The starting design was a 79-residue minibinder modelled against NADH dehydrogenase [ubiquinone] 1 alpha subcomplex assembly factor 3 from Sordariomycetidae, with its first strand and first helix lying across a largely hydrophobic patch. All structures and binding effects described here were computed, not measured.

Target: MDGSGVLLVGGEAFSWRPWGDRKSMVNPKGQWEVDTSAFNLLGLVWPRPDLLILGLGPEIRPLSPDTKRHITSLGMRVEVLDTRNAASQFNMLATERGVNDVAAALIPAGWKNE

Starting binder: DNNIEVIRLNLRLDGFLFRFIREIDKKTGEVIKSQLKLIEASSKETKKRLKEIIEKIAEILMQYGASKKEADEFKKKLQ

The two are predicted to dock like this:
Amino acid sequence: MDGSGVLLVGGEAFSWRPWGDRKSMVNPKGQWEVDTSAFNLLGLVWPRPDLLILGLGPEIRPLSPDTKRHITSLGMRVEVLDTRNAASQFNMLATERGVNDVAAALIPAGWKNE
Amino acid sequence: DNNIEVIRLNLRLDGFLFRFIREIDKKTGEVIKSQLKLIEASSKETKKRLKEIIEKIAEILMQYGASKKEADEFKKKLQ
């Protein structure tokens, strides 16, 4: 892997770089803060998945209220896990519910906030 | 074909429905085919509005790995 994350939606995989040029994705409160632009493709996908699973590196942290609010404004519930558990849960749920009902957005399991 | 990966995803914006299609050579990673195909639009939509929507979608797809060449092709085929 070239250091890029992945967006899994509609049974497809896309490059996902929510950090852009930054070295950290946490706010001063220690919460994951992800730019709204990182979810632009999910705003276009039809049908929209009911659930987005976020895998945000090796550590479990709360998602900032602003990031959560943006995701729910797109019509999705959101679940935040470490990347390994997120990938496992996505595989299970996509098999059970179908690839159109759940999406995952994953950063590398070794991600380090600097 | 085992050597070609095909990506298909339906995309909807402002009353337009498109299908995004990419074919990638698995051995080289080269994009063989990349197409944003209009599937459905309101009968009241103008050609100008369609161009604006394609530009928005192309810009978004570039955020997820689409090349500038691909984006330019989406915009060019409208004309």

The binder's first strand made backbone hydrogen bonds from N10 to target W46 and from R12 to target L44, while L9 and L11 rested against target V45 and its neighbours. On the first helix, I57 and I60 covered target L44, and Y64 reached in among target L7, F14, W16 and L41. Each variant was built on the best design so far, the template, and compared with it.

The first variant paired I60S and Y64R in the first helix and was predicted to impair binding severely. Serine kept the contact with target N40 but no longer reached L41 or L44. Arginine gave up the tyrosine's packing and hydrogen bonds and only grazed target S15. Both substitutions put polar groups where hydrophobic surfaces had met, so either could explain the loss.

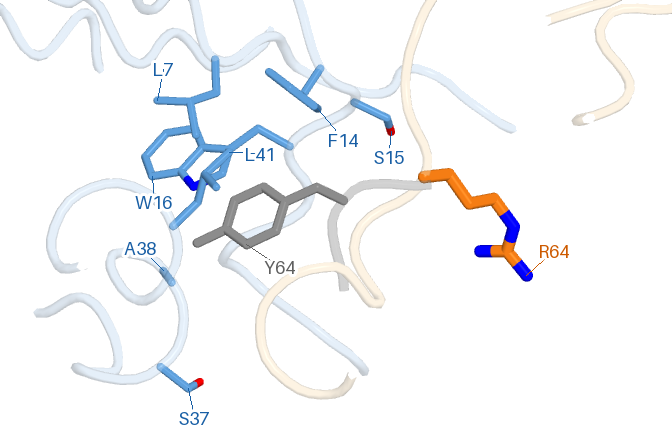
Y64R near target L7, F14, W16 and L41, with the old side chain gray, the new one orange and target residues blue. Only one of the repeated predictions is pictured each time, with dashes for its possible hydrogen bonds; the text counts only contacts that most of the models share.

Combining L11M in the first strand with I60R and L61A in the first helix was also predicted to impair binding greatly. No reliable pose emerged. In the template, binder L11 and I60 both lay against target L44, and L61 brushed target L41. A charge at position 60 seemed a poor match for those leucines, though its effect could not be separated from the others.

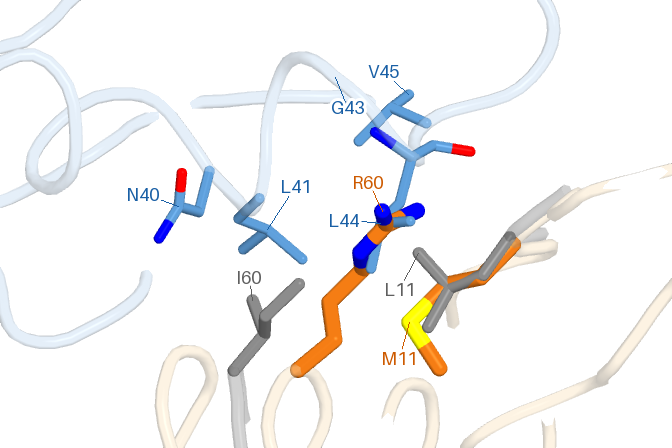
I60R and L11M laid onto the template's pose, near target N40, L41, L44 and V45.

With E5K in the first strand and Y64F in the first helix, binding was predicted to improve. Phenylalanine lost the tyrosine's hydrogen bonds to the backbone of target A38, N40 and L41, yet packed against all of them and kept the other ring contacts and the backbone bond to target S15. The pocket apparently did not need a hydroxyl. K5 just reached target G11, where glutamate had made no lasting contact.

Elsewhere, binder R22 formed a salt bridge with target E12, binder R8 lost its backbone bond to that residue, and binder Q63 gained a hydrogen bond to the target S37 backbone. The credit belonged to the pair, and this variant became the template.

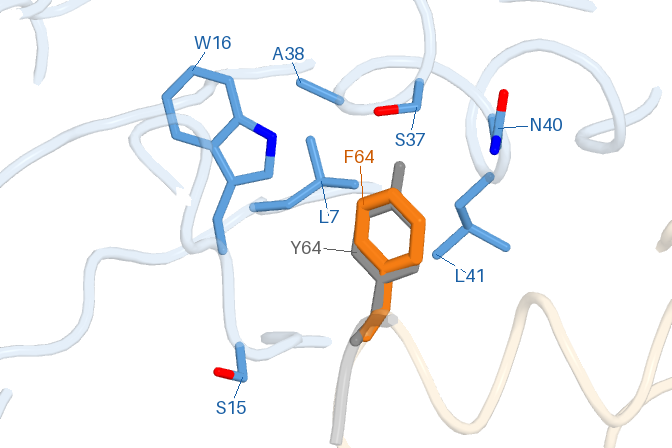
Y64F among target L7, W16, A38, N40 and L41.

L17H in the second strand, together with I57F and L61A in the first helix, was predicted to impair binding sharply. The more polar histidine lost the leucine's packing on target W46. F57 still met target L44, but A61 no longer touched the target. The R22 salt bridge and the backbone bond from F64 to target S15 also disappeared, suggesting a disturbance beyond the substituted sites.

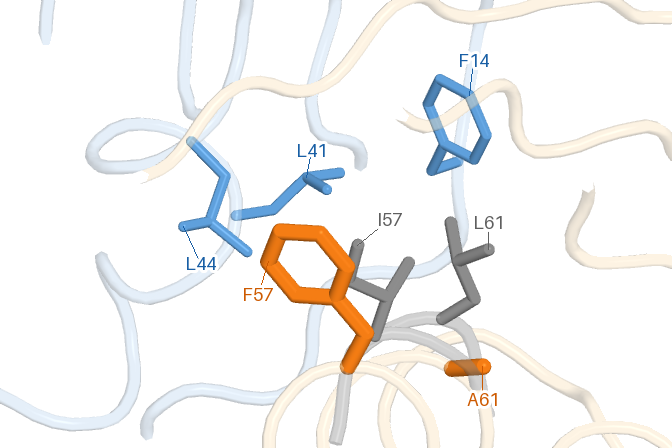
I57F and L61A beside target F14, L41 and L44.

V6T in the first strand and K75I in the second helix left predicted binding essentially unchanged. Neither position had a lasting target contact before or after, which probably explained the indifference. The template was kept.

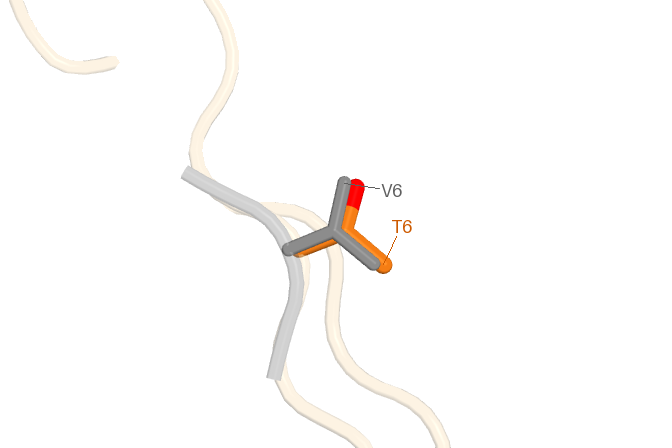
V6T, with no target residue close enough to be drawn.

A variant carrying L11H, R12K and I60S was predicted to impair binding heavily, and it could not be placed on the target with confidence. Lysine preserved the charge at binder position 12, whose hydrogen bond had come from the backbone anyway. The likelier trouble was that histidine and serine replaced hydrophobic side chains covering target L41, L44 and V45.

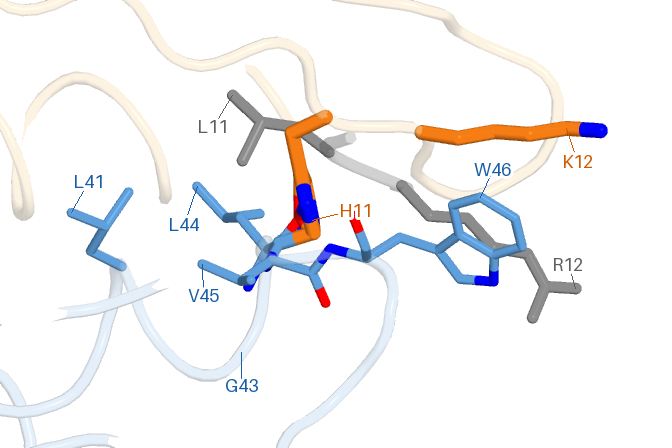
L11H and R12K near target L44, V45 and W46.

Next came R22N in the second strand and L61M in the first helix, with a large predicted impairment of binding. Asparagine, short and neutral, could not sustain the salt bridge to target E12, and methionine lost the leucine's light contact with target F14 and L41. Binder I57 also came away from target L44, and F64 lost its backbone bond to target S15. Lost charge pairing and altered helix packing were both plausible causes.

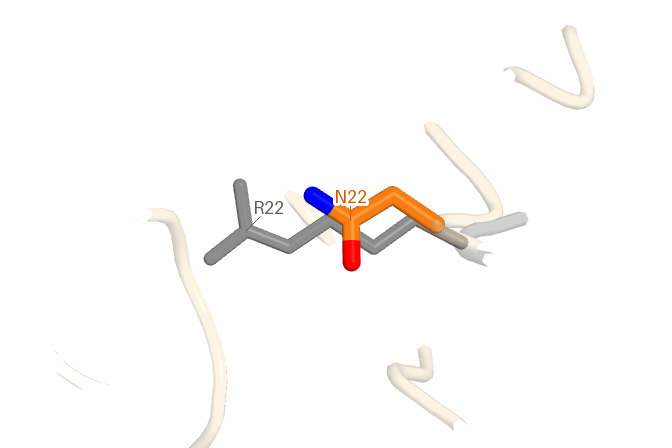
R22N, with the old binder laid onto the new pose and no target residue close enough to be drawn.

R22E, Q63L and F64W together were predicted to impair binding markedly. The pose shifted. Glutamate put a like charge on the former partner of target E12, and the salt bridge vanished. Leucine could not make the glutamine's hydrogen bonds to target S37 and N40. Tryptophan kept most of the pocket contacts and bonded to the target A38 backbone, but the bond to target S15 was gone, perhaps because the larger ring displaced the helix.

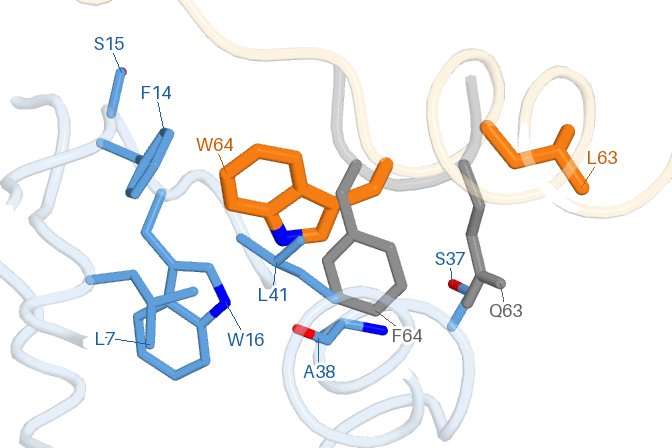
F64W and Q63L near target F14, W16, S37 and A38, with the old binder laid onto the new pose.

Changing the first strand by L9I, L11F and R12Q made no appreciable difference to predicted binding. I9 held on to target F14 and V45 and added G10, while F11 held target L44 and V45 and added L41. Q12 preserved both the backbone bond to target L44 and the packing on W46. The strand seemed to accept other hydrophobic shapes, but the extra contacts earned nothing, and the template stayed.

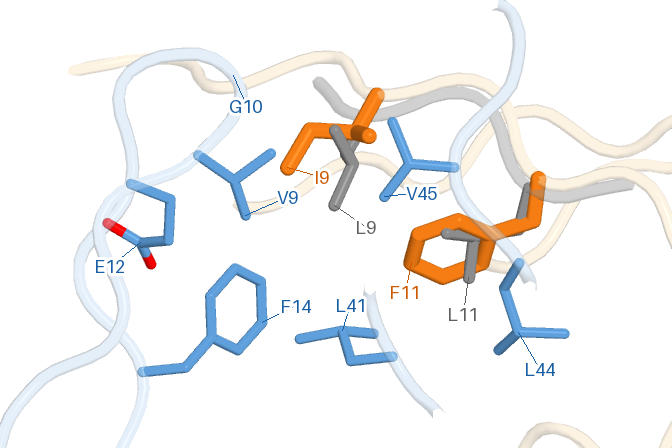
L9I and L11F against target F14, L41, L44 and V45.

For L11R, I24E and L61I, the prediction was that binding would be badly impaired. There was no trustworthy pose to inspect. Binder I24, in the second strand, had lain just within reach of target E12, so glutamate there risked repulsion. Arginine at position 11 would have brought a charge against target L44 and V45, and the branched I61 may have disturbed helix packing.

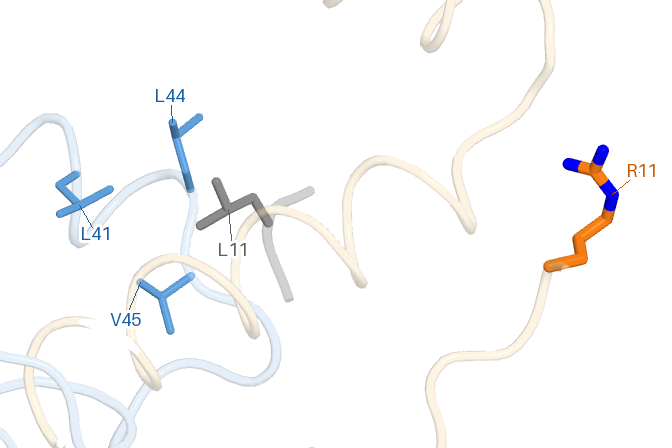
L11R laid onto the template's pose, near target L41, L44 and V45.

N10I in the first strand with I57H in the first helix was predicted to impair binding substantially. Locally little seemed amiss: I10 kept the backbone bond to target W46 and added packing there, and H57 still touched target L44. However, binder F20 left target F14, I60 left target L41, and the R22 salt bridge broke. A polar ring beside the target leucine may have unsettled the interface, but the contacts did not establish the cause.

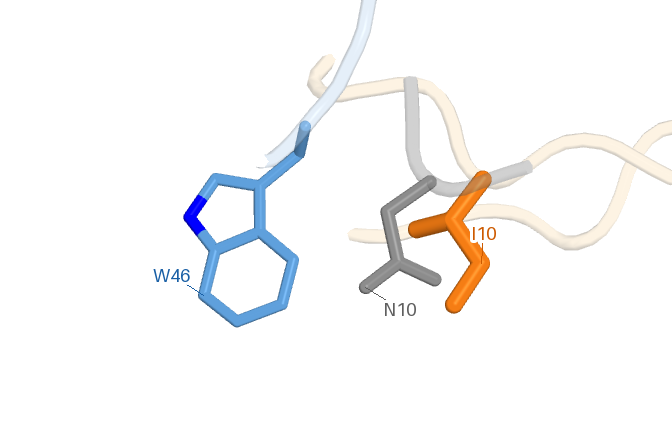
N10I next to target W46.

The first-strand set I7V, N10L and R12S was neutral for predicted binding and was not carried forward. V7 stayed against target E12 and added G11. L10 and S12 kept their backbone bonds to target W46 and L44, respectively, and both packed on W46. Main-chain pairing apparently mattered more here than side-chain identity. The tolerance of L10 also pointed, tentatively, to I57H as the problem in the preceding variant.

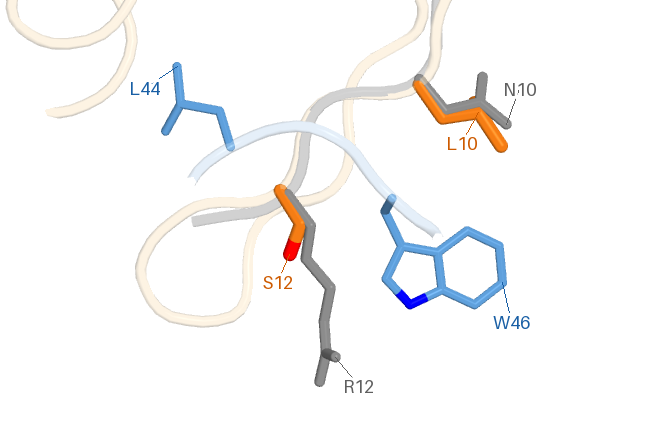
R12S and N10L alongside target L44 and W46.

R8H in the first strand, with I60V and F64W in the first helix, was predicted to impair binding. Position 8 stayed marginal, trading a light touch on target G10 for one on E12. The shorter valine lost target L41. Tryptophan hydrogen-bonded to target N40 but lost the A38 packing and the S15 backbone bond, and the R22 salt bridge went too. Both tryptophan variants had now lost the S15 bond, consistent with a ring too large for the pocket.

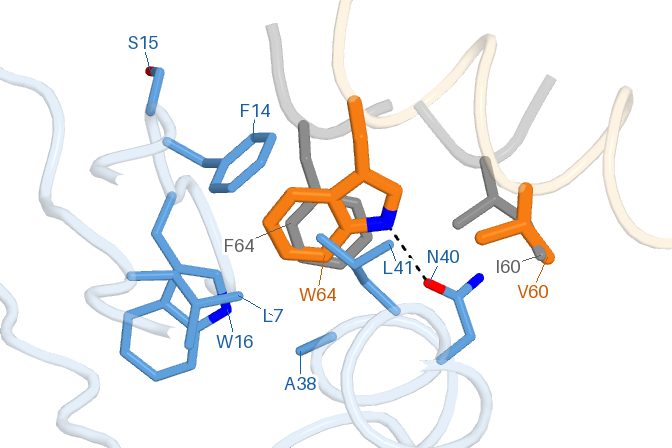
F64W and I60V near target F14, W16, N40 and L41.

Introducing I7T in the first strand, I39L in the third and S42P in a loop was predicted to improve binding. Threonine kept the isoleucine's packing on target E12 and added a hydrogen bond to it, while binder K5 now bonded to the target G11 backbone. A small hydroxyl-bearing side chain plausibly suited this acidic edge. Positions 39 and 42 had no lasting target contact before or after, though an effect through the binder's fold could not be excluded. All three substitutions entered the template.

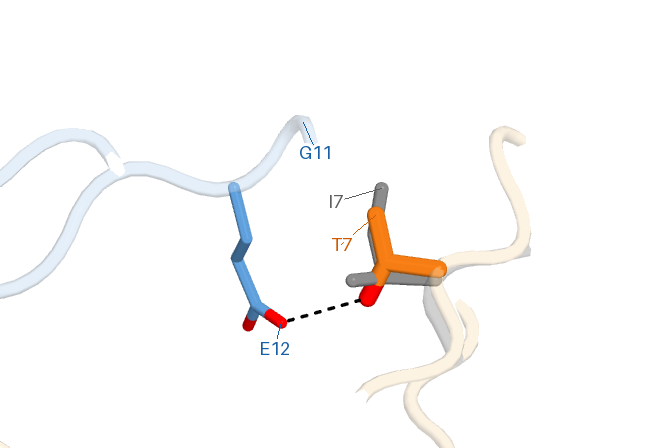
I7T beside target G11 and E12.

D14L in a loop and L78Y in the second helix were predicted to impair binding drastically. No dependable pose was found. Neither original residue had made a lasting target contact, so the contacts offered no explanation. Losing a turn-friendly aspartate or enlarging a helix side chain may have upset the binder's fold.

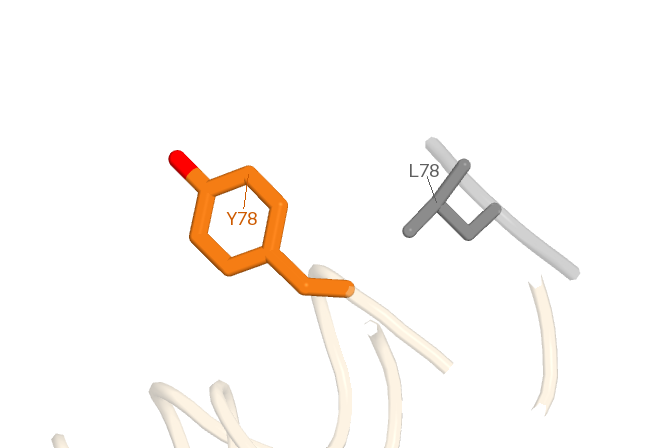
L78Y laid onto the template's pose, with no target residue close enough to be drawn.

V6T and K75I, tried again on the newer template, left predicted binding about where it was. Both positions remained away from the target, and the pair was not kept.

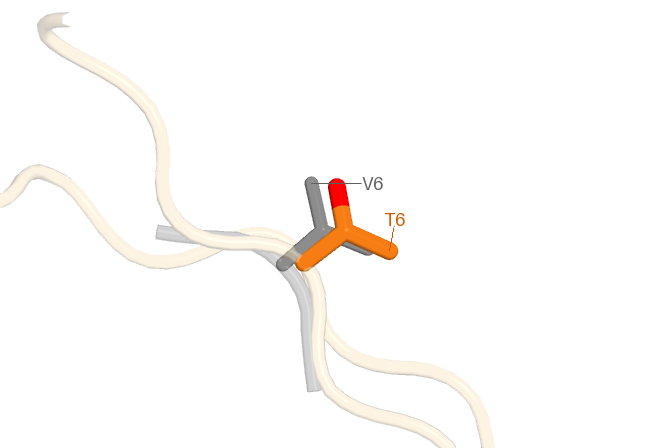
The V6T site, with no target residue near enough to show.

The best design overall carried E5K, I7T, I39L, S42P and Y64F. It had a confidently modelled interface and was predicted to bind better than the start.

Final binder: DNNIKVTRLNLRLDGFLFRFIREIDKKTGEVIKSQLKLLEAPSKETKKRLKEIIEKIAEILMQFGASKKEADEFKKKLQ

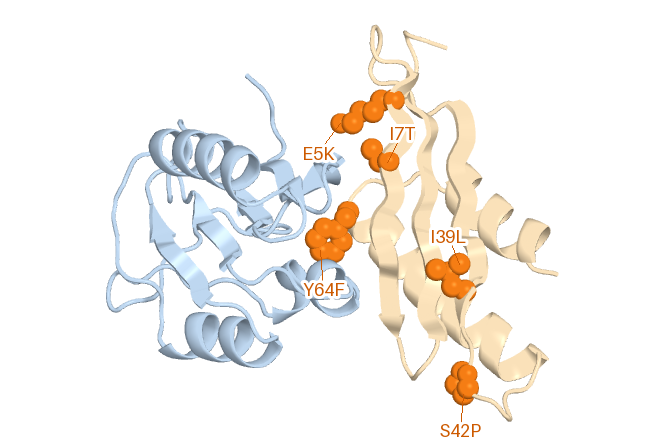
The whole final complex, with the target pale blue, the binder pale orange and side chains that differ from the start as orange spheres.

For this target, the predictions favored a strand paired through its backbone with target L44 and W46, flanked by hydrophobic packing. Binder positions 10 and 12 accepted varied side chains, while 9 and 11 suited leucine, or isoleucine and phenylalanine respectively. L13 and I57 covered target L44, L17 met W46, and F20 met F14. On the helix, the preferred arrangement was isoleucine at 60 over target L41 and L44, and phenylalanine at 64 in the pocket lined by target L7, F14 and W16. Around the rim, the predictions favored polar partners: K5 for target G11, T7 and R22 for target E12, and Q63 for target S37 and N40.

They argued against polar or charged side chains at binder positions 11, 17, 57 and 60, shortening I60, arginine or tryptophan at 64, and acidic residues facing target E12. Replacing L61, or D14 and L78, also went with large predicted losses despite little or no target contact. Since every substitution came with others, these preferences rested on combinations and remained inferences for any single position.